# Mutating a helical minibinder against the cyclin-dependent kinases regulatory subunit

The binder covered a patch of β-strands and adjoining loops on the cyclin-dependent kinases regulatory subunit. The strands presented histidine, tyrosine and aliphatic side chains, while the loops added further aromatic rings and several acidic groups.

Target sequence: MTTGNNDFYYSNKYEDDEFEYRHVHVTKDVSKLIPKNRLMSETEWRSLGIQQSPGWMHYMIHGPERHVLLFRRPLAATQKTGGNVRSGNAVGVR

Starting binder, 94 residues: SEEEEEEEEEEKERMFIQPLIVLNHQIRLLSRALRRFPGNREMHRILRKLRRLKRKVKRMRRASREHSIRDIERLERELQRLMRRQKRARRAAQ

Co-folded model of the target and the binder:
């Protein structure tokens, strides 16, 4: 099953001492479904068509660009397994 | 062509959003560290540079037609250098 939302942009990851971070640009139509004043659960953002590995949390509302969702995941939970490279533009796991 | 120019402007808009999100994160991270180590001169220098870079990115975004994708890539490299400096400074203070 293809969601039809393959035009999402997945950023490269960055990190601090505790978390790695990524943001996702959804399409204009999908952005209308993003709640303005609350964070989404994993089930909710997956229902929008966002595809990424488990552990990512919508952690902060990004007000300036309504189509942009900010995610982070604990570094301790990532358990790096090797050099699988994921493009920030790919529909992706990890 | 006009279509190519509009496509480039849309790509640049997406490219400006990335460093602004990362800059905001880095500024918050360093500001928090400075509450623990308020006399750390290197951290203060980095914070000033991050804030200056954020203002520069905002100015370039407003004048996007006057800047190339390579100009934005140069900003991203400068940001990456500051992020490495900040990480080293935070680790040294611990």
């Amino acid at each position: 099953m293809t969601t039809g939302n393959n035009d999402f942009y997945y950023s490269n990851k960055y990190e601090d001492d505790e978390f790695e971070y990524r943001h996702v640009h959804v399409t204009k139509d999908v952005s209308k479904l993003i709640p303005k004043n609350r964070l989404m659960s994993e089930t909710e953002w997956r229902s929008l068509g966002i595809q990424q590995s488990p552990g990512w949390m919508h952690y902060m509302i990004h007000g300036p660009e309504r189509h942009v969702l900010l995610f982070r995941r604990p570094l301790a939970a990532t358990q790096k397994t090797g050099g699988n490279v994921r493009s920030g533009n790919a529909v992706g796991v990890r | 062509s006009e279509e190519e120019e509009e496509e480039e402007e849309e790509e640049k808009e997406r490219m400006f959003i990335q460093p602004l999100i990362v800059l905001n994160h880095q500024i918050r991270l360093l500001s928090r560290a400075l509450r623990r180590f308020p006399g750390n001169r290197e951290m203060h220098r980095i914070l000033r540079k991050l804030r200056r870079l954020k203002r520069k990115v905002k100015r370039m975004r407003r004048a996007s037609r006057e800047h190339s994708i390579r100009d934005i890539e140069r900003l991203e490299r400068e940001l990456q250098r500051l992020m490495r400096r900040q990480k080293r400074a935070r680790r040294a203070a611990q």

All structures and binding effects described here were computed, and none was measured in an experiment.

In the starting model, binder helix 1 lay across this patch, and arginines from helices 2 and 3 reached target Glu65 and Asp17, respectively. Each variant was made from the best design so far, called the baseline, and compared with it.

## Variant 1: I17E+R28K

In helix 1, binder Ile17 had rested against target His25 and Glu65, and binder Arg28 against target Met60. Predicted binding deteriorated sharply with I17E+R28K.

No reliable pose emerged. A glutamate beside target Glu65 could have replaced nonpolar packing with charge repulsion, although its effect could not be separated from that of R28K.

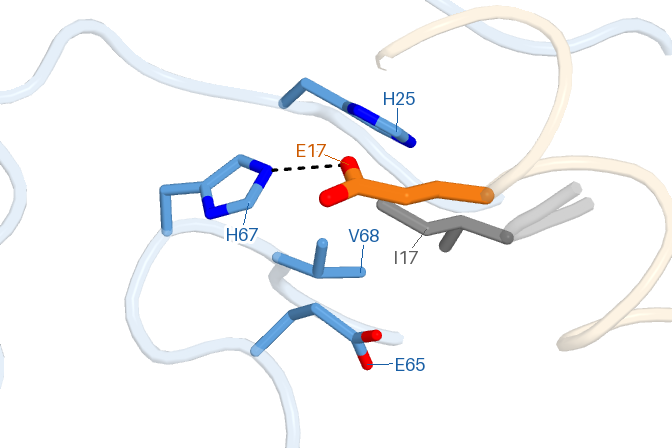
I17E near target His25, Glu65 and Val68, with the old side chain in gray, the new one in orange and target residues in blue. Only one of the repeated predictions is pictured each time, with dashes for its possible hydrogen bonds; the text goes by what most predictions agree on, which may be fewer bonds.

## Variant 2: R14P+I17E+L29A

Along helix 1, binder Arg14 had touched target Tyr9 and His25, Ile17 had met target His25 and Glu65, and Leu29 had met target Asp16. With R14P+I17E+L29A, the binder was predicted to hold the target far less firmly.

The complex could not be modelled with confidence. Besides the possible repulsion from the glutamate, proline may have distorted the helix, and alanine offered less packing surface than leucine.

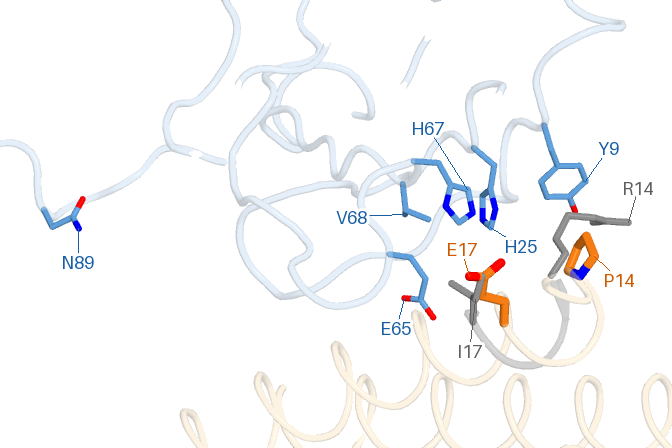
R14P and I17E, with target Tyr9, His25 and Glu65.

## Variant 3: I21S

Binder Ile21, in helix 1, had sat among target His23, His62 and Leu70. The modelled interaction of the I21S variant lost much of its strength against the baseline.

This mutation alone left the binder without a dependable placement. Small, polar serine probably could not fill the space that isoleucine had occupied between the histidine rings and the leucine.

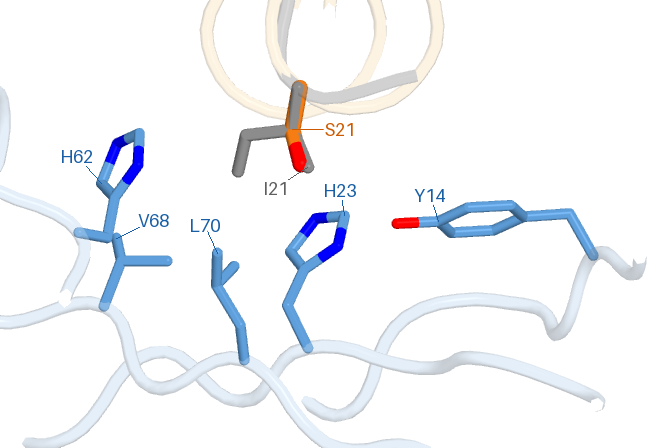
I21S laid onto the baseline pose, among target His23, His62 and Leu70.

## Variant 4: I17E+I21N

The binder's Ile17 and Ile21, a helical turn apart, had together covered target His25, Glu65, His23, His62 and Leu70. I17E+I21N came out far behind the baseline in the prediction.

Its pose was uncertain. Polar groups are costly to bury without hydrogen-bond partners, so these side chains were probably poor substitutes for a continuous hydrophobic ridge.

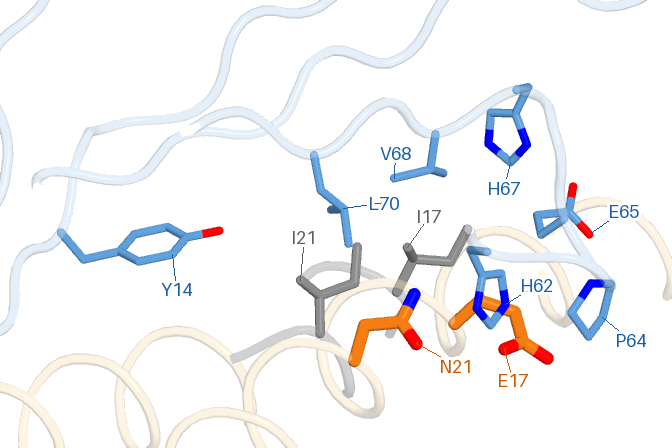
I17E and I21N, with target His62, Glu65, Val68 and Leu70.

## Variant 5: R14Y+H67Y

Binder Arg14 had lain against target Tyr9 and His25, whereas binder His67, in a loop, had no stable partner on the target. Once R14Y+H67Y was made, the binder was expected to grip more loosely than the baseline.

The new tyrosine at binder position 14 kept target His25 but lost Tyr9, and the loop tyrosine remained unengaged. A rigid ring may have spanned this site less well than flexible arginine, though an indirect effect of H67Y remained possible.

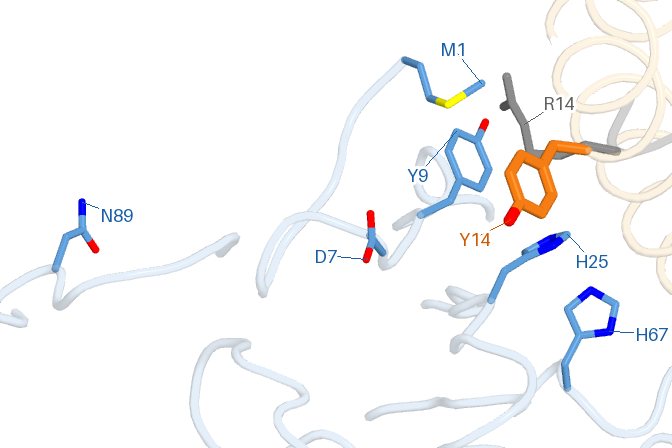
R14Y, with target Asp7, Tyr9 and His25.

## Variant 6: V22I

Binder Val22, in helix 1, had leaned on target Tyr14. Computed binding held about steady with V22I, and the baseline was kept.

Isoleucine met the same ring. Either β-branched side chain seemed adequate, as the extra carbon found no new partner.

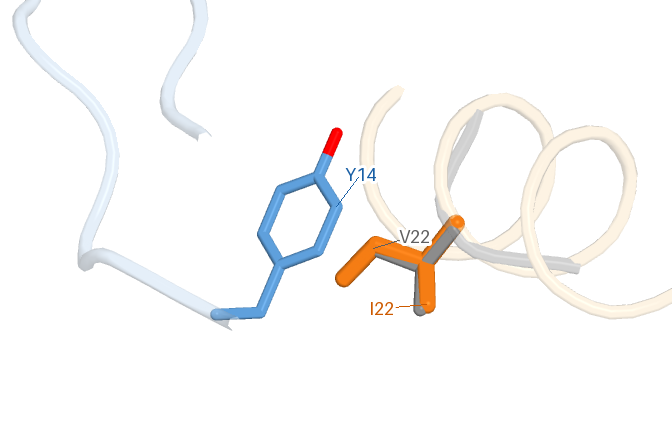
V22I beside target Tyr14.

## Variant 7: Q18H

Binder Gln18, in helix 1, had touched His23 on a target strand. With Q18H, the binder held the target more firmly in the prediction, and this variant became the baseline.

Binder His18 preserved the packing and added a hydrogen bond to target His23. An imidazole can donate or accept a hydrogen bond while offering a flat packing surface, a combination that plausibly explained the gain.

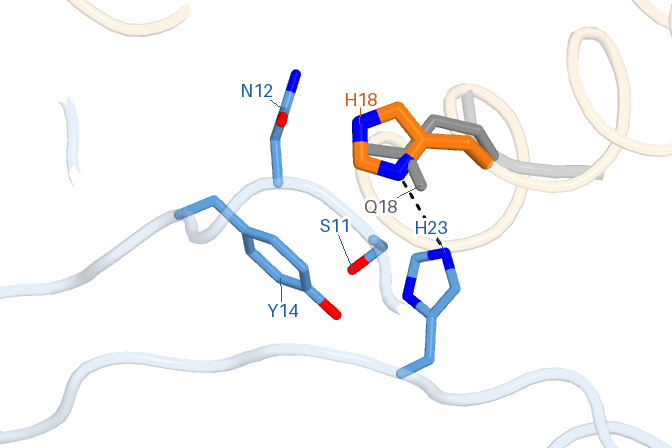
Q18H, with target Ser11, Asn12, Tyr14 and His23.

## Variant 8: I21V+R28L+L29V

Binder Ile21 had contacted target His23, His62 and Leu70, while binder Arg28 and Leu29 had met target Met60 and Asp16, respectively. The computed interaction weakened greatly with I21V+R28L+L29V.

Binder Val21 retained only target His23, Leu28 made no lasting contact, and Val29 still reached target Asp16. The shorter side chains at 21 and 28 apparently lacked the necessary reach, but their shares of the loss were unresolved.

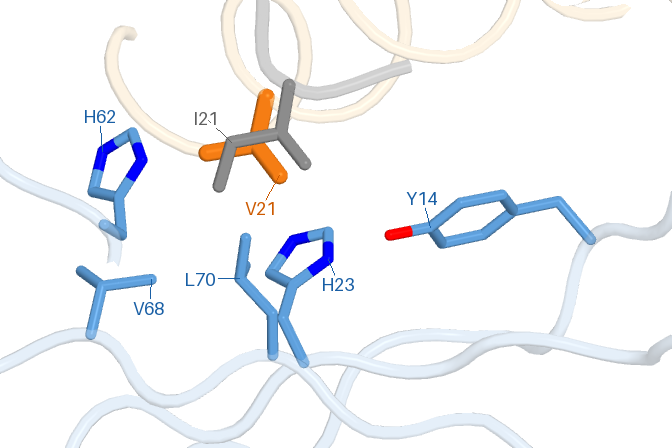
I21V, with target His23, His62 and Leu70.

## Variant 9: E9M+H18Y

In helix 1, binder Glu9 had made no persistent target contact, and His18 had packed and hydrogen-bonded with target His23. E9M+H18Y was predicted to come out ahead of the baseline, and both mutations were carried forward.

Binder Tyr18 gave up the hydrogen bond but stayed against target His23 and extended onto the target's loop residues Ser11, Asn12 and Tyr14. Binder Met9 found no partner. Broader aromatic packing was the likelier source of the gain, although H18Y was not tested alone.

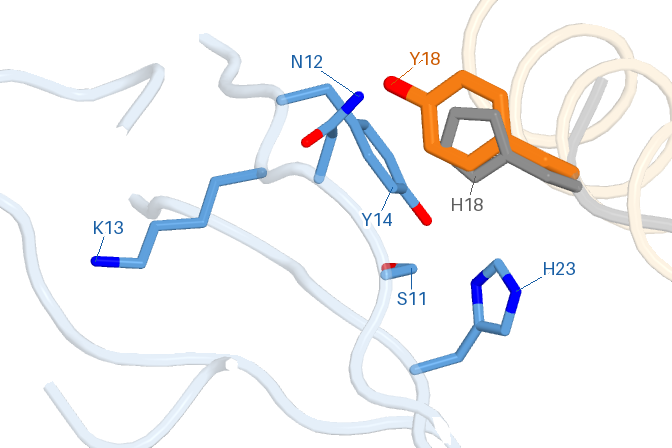
H18Y, with target Ser11, Asn12, Tyr14 and His23.

## Variant 10: E11R+S31N+Q86N

Binder Glu11 and Ser31 in helix 1, and Gln86 in helix 3, had all lacked regular contact with the target. Once E11R+S31N+Q86N was made, the modelled grip tightened, and all three mutations entered the baseline.

None of the new residues engaged the target steadily, so their contacts did not explain the result. E11R raised the binder's net positive charge, which might have suited the acidic loops, but this remained conjecture.

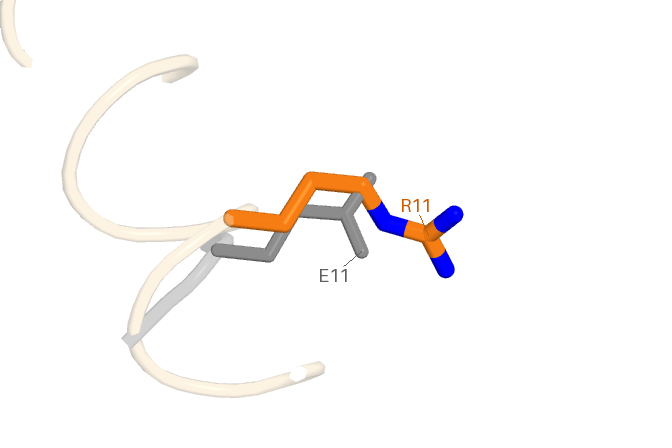
E11R, with no target residue close enough to be drawn.

## Variant 11: I17Y+I21M+R90K

Binder Ile17 had touched target His25 and Glu65, and Ile21 had touched target His23, His62 and Leu70. From helix 3, binder Arg90 had formed a salt bridge with target Asp17. Predicted binding fell steeply with I17Y+I21M+R90K.

No trustworthy arrangement was found. Because the mutations broadly preserved hydrophobicity and charge, side-chain shape probably mattered at one or more of these sites.

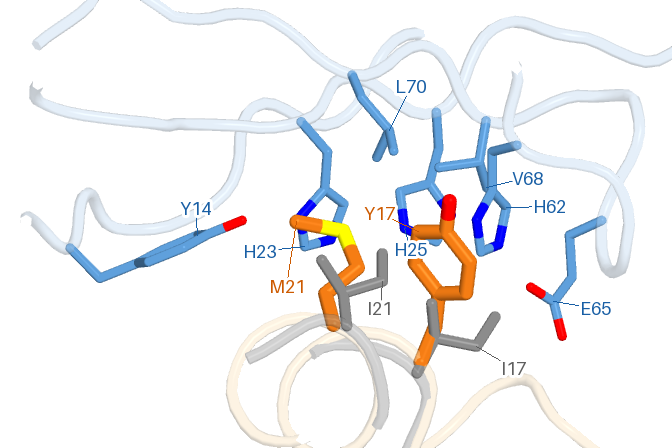
I17Y and I21M laid onto the baseline pose, with target His23, His25, His62, Glu65 and Leu70.

## Variant 12: I21S+L29K

Binder Ile21 had nestled against target His23, His62 and Leu70, and binder Leu29 against target Asp16. With I21S+L29K, the binder was expected to hold the target much less firmly.

Its position on the target was unresolved. I21S had been damaging alone and could have accounted for this loss too. Any attraction between the new lysine and target Asp16 evidently did not compensate.

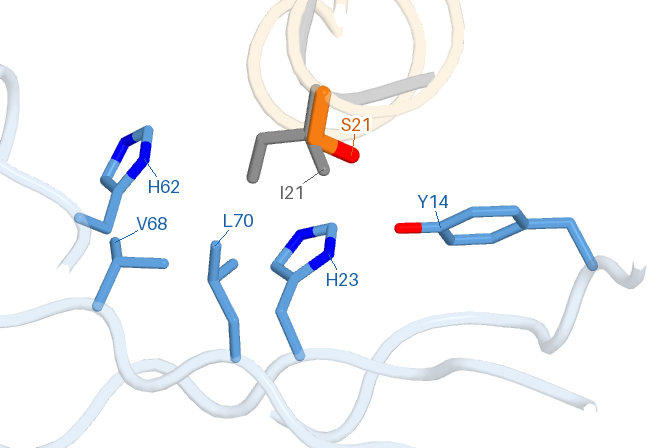
I21S superimposed on the baseline pose, near target His23, His62 and Leu70.

## Variant 13: K49A

Binder Lys49, in helix 2, had no sustained contact with the target. The K49A variant kept roughly the baseline's predicted interaction strength and was not adopted.

Alanine likewise stayed out of the interface. It suits helices well and probably left the fold undisturbed.

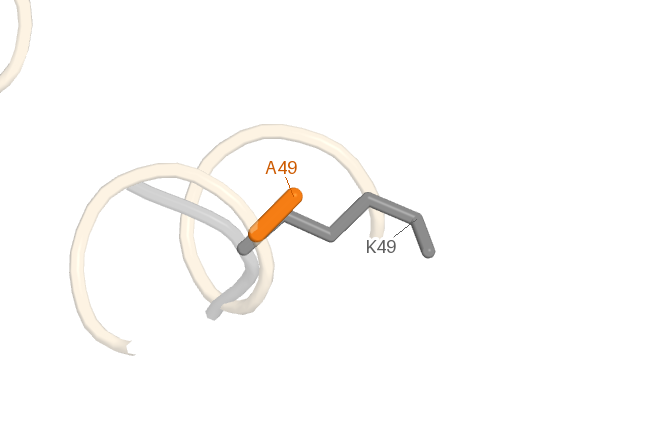
K49A, with no target residue within drawing range.

## Variant 14: K49A+R62A

Neither Lys49 nor Arg62 in binder helix 2 had engaged the target consistently. K49A+R62A came out about level in the prediction, leaving the baseline unchanged.

The alanines gained no steady contacts. That both positive charges could go suggested that overall charge was not a simple guide to predicted binding.

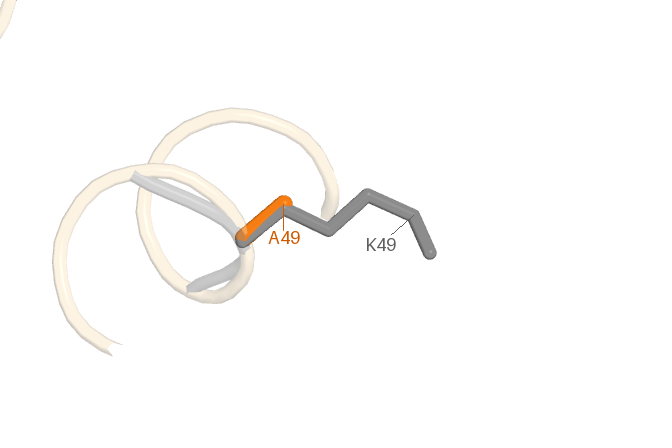
K49A, with the old binder laid onto the new pose and no target residue near enough to show.

## Variant 15: H25K+R28V+R61K

The binder's own His25, in helix 1, had packed against target Tyr14, Asp16 and Tyr21 and hydrogen-bonded to that aspartate. Binder Arg28 had touched target Met60, and Arg61 in helix 2 had formed a salt bridge with target Glu65. Once H25K+R28V+R61K was made, the computed grip was far looser.

No convincing pose remained. Lysine might have complemented the acidic residues, but it lacks both histidine's ring and arginine's broad hydrogen-bonding group, and valine may have fallen short of target Met60. Any of these could have contributed.

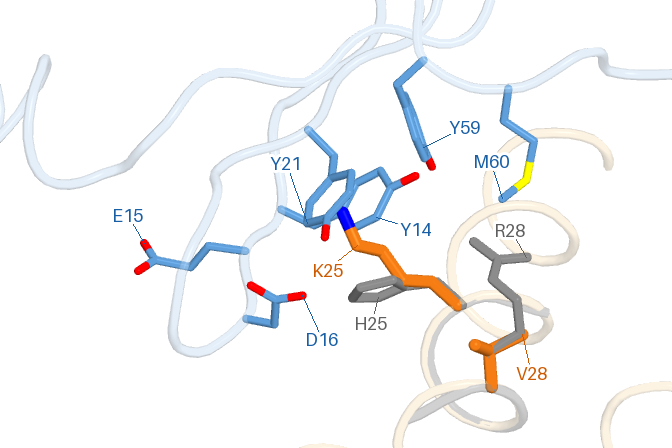
H25K and R28V laid onto the baseline pose, with target Tyr14, Asp16, Tyr21 and Met60.

## Variant 16: E4A

Binder Glu4, near the start of helix 1, had no regular target partner. Modelled binding was essentially unchanged by E4A, which was not carried forward.

Alanine also made no lasting contact, consistent with this side chain contributing little to recognition.

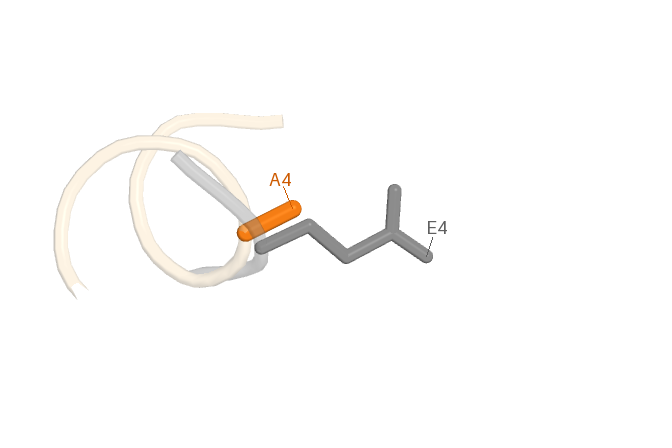
E4A, with no target residue close enough to appear.

## Variant 17: R14K+I21L+R28K

Binder Arg14 had met target Tyr9 and His25, Ile21 had met target His23, His62 and Leu70, and Arg28 had met target Met60. With R14K+I21L+R28K, the binder's predicted hold was far weaker.

Binder Lys14 kept target His25 but lost Tyr9, and binder Leu21 kept target His23 and Leu70 but lost His62. Binder Lys28 had no stable partner, while Ile17 newly touched target His23. Each substitution was chemically conservative, yet their packing losses may have added up.

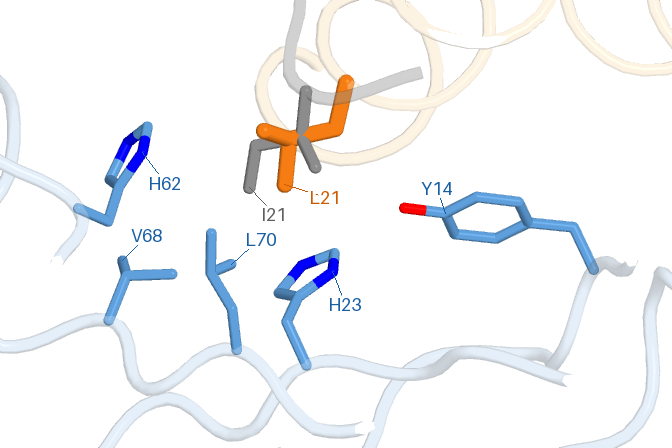
I21L, with target His23, His62 and Leu70.

## Variant 18: R14N+I17K+I21S

On successive helical turns, binder Arg14, Ile17 and Ile21 had covered target Tyr9, His25, Glu65, His23, His62 and Leu70. The modelled interaction of R14N+I17K+I21S lost a great deal of strength against the baseline.

The binder could not be placed reliably. The result fitted the earlier I21S variants, so it revealed little about asparagine at 14 or lysine at 17 individually.

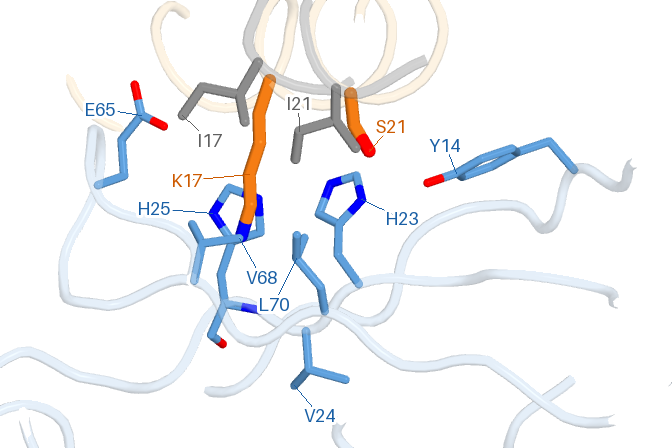
I17K and I21S laid onto the baseline pose, with target His23, His25, Glu65 and Leu70.

## The final design

Variant 10 was the best overall, carrying E9M+E11R+Q18Y+S31N+Q86N relative to the start. Its predicted binding was far better than that of the starting design, and its interface was modelled with confidence. Binder Arg91 joined Arg90 in forming salt bridges with target Asp17.

Final sequence: SEEEEEEEMERKERMFIYPLIVLNHQIRLLNRALRRFPGNREMHRILRKLRRLKRKVKRMRRASREHSIRDIERLERELQRLMRRNKRARRAAQ

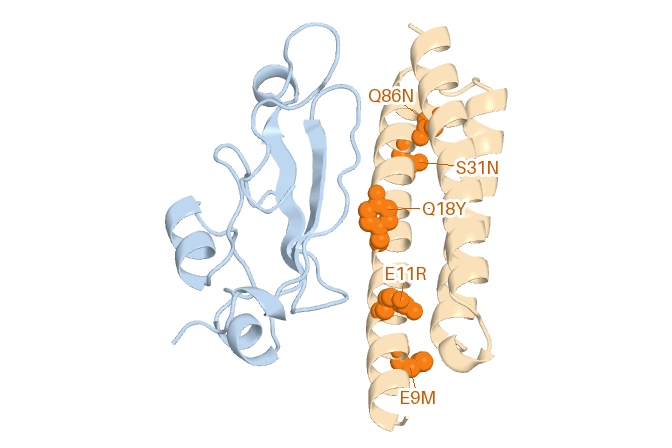
The whole final complex, with the target in pale blue, the binder in pale orange and side chains that differ from the start as orange spheres.

## What the predictions favored

The predictions favored a helix that laid closely fitting hydrophobic and aromatic side chains over the target's histidines and tyrosines. Isoleucine at binder position 21 was the clearest preference: serine alone caused a large predicted loss, and valine and leucine each shed contacts in combined variants. Position 18 rewarded a ring, with histidine hydrogen-bonding to target His23 and tyrosine, introduced alongside E9M, spreading onto the neighbouring loop. Position 22 accepted valine or isoleucine, and positions 4, 49 and 62 tolerated alanine without benefit.

The best model also retained binder Ile17 and Leu29 for packing, binder His25 against target Tyr14, Asp16 and Tyr21, and long arginines at 14 and 28 to reach target Tyr9 and Met60. Binder Arg61, Arg90 and Arg91 paired with the acidic loops. Support for these choices was less direct, since none was mutated alone.

The predictions argued against small or polar residues at binder position 21, against combinations that put charge at 17 or proline in helix 1, and against assuming that lysine could stand in for arginine, or leucine for isoleucine, on the binding face.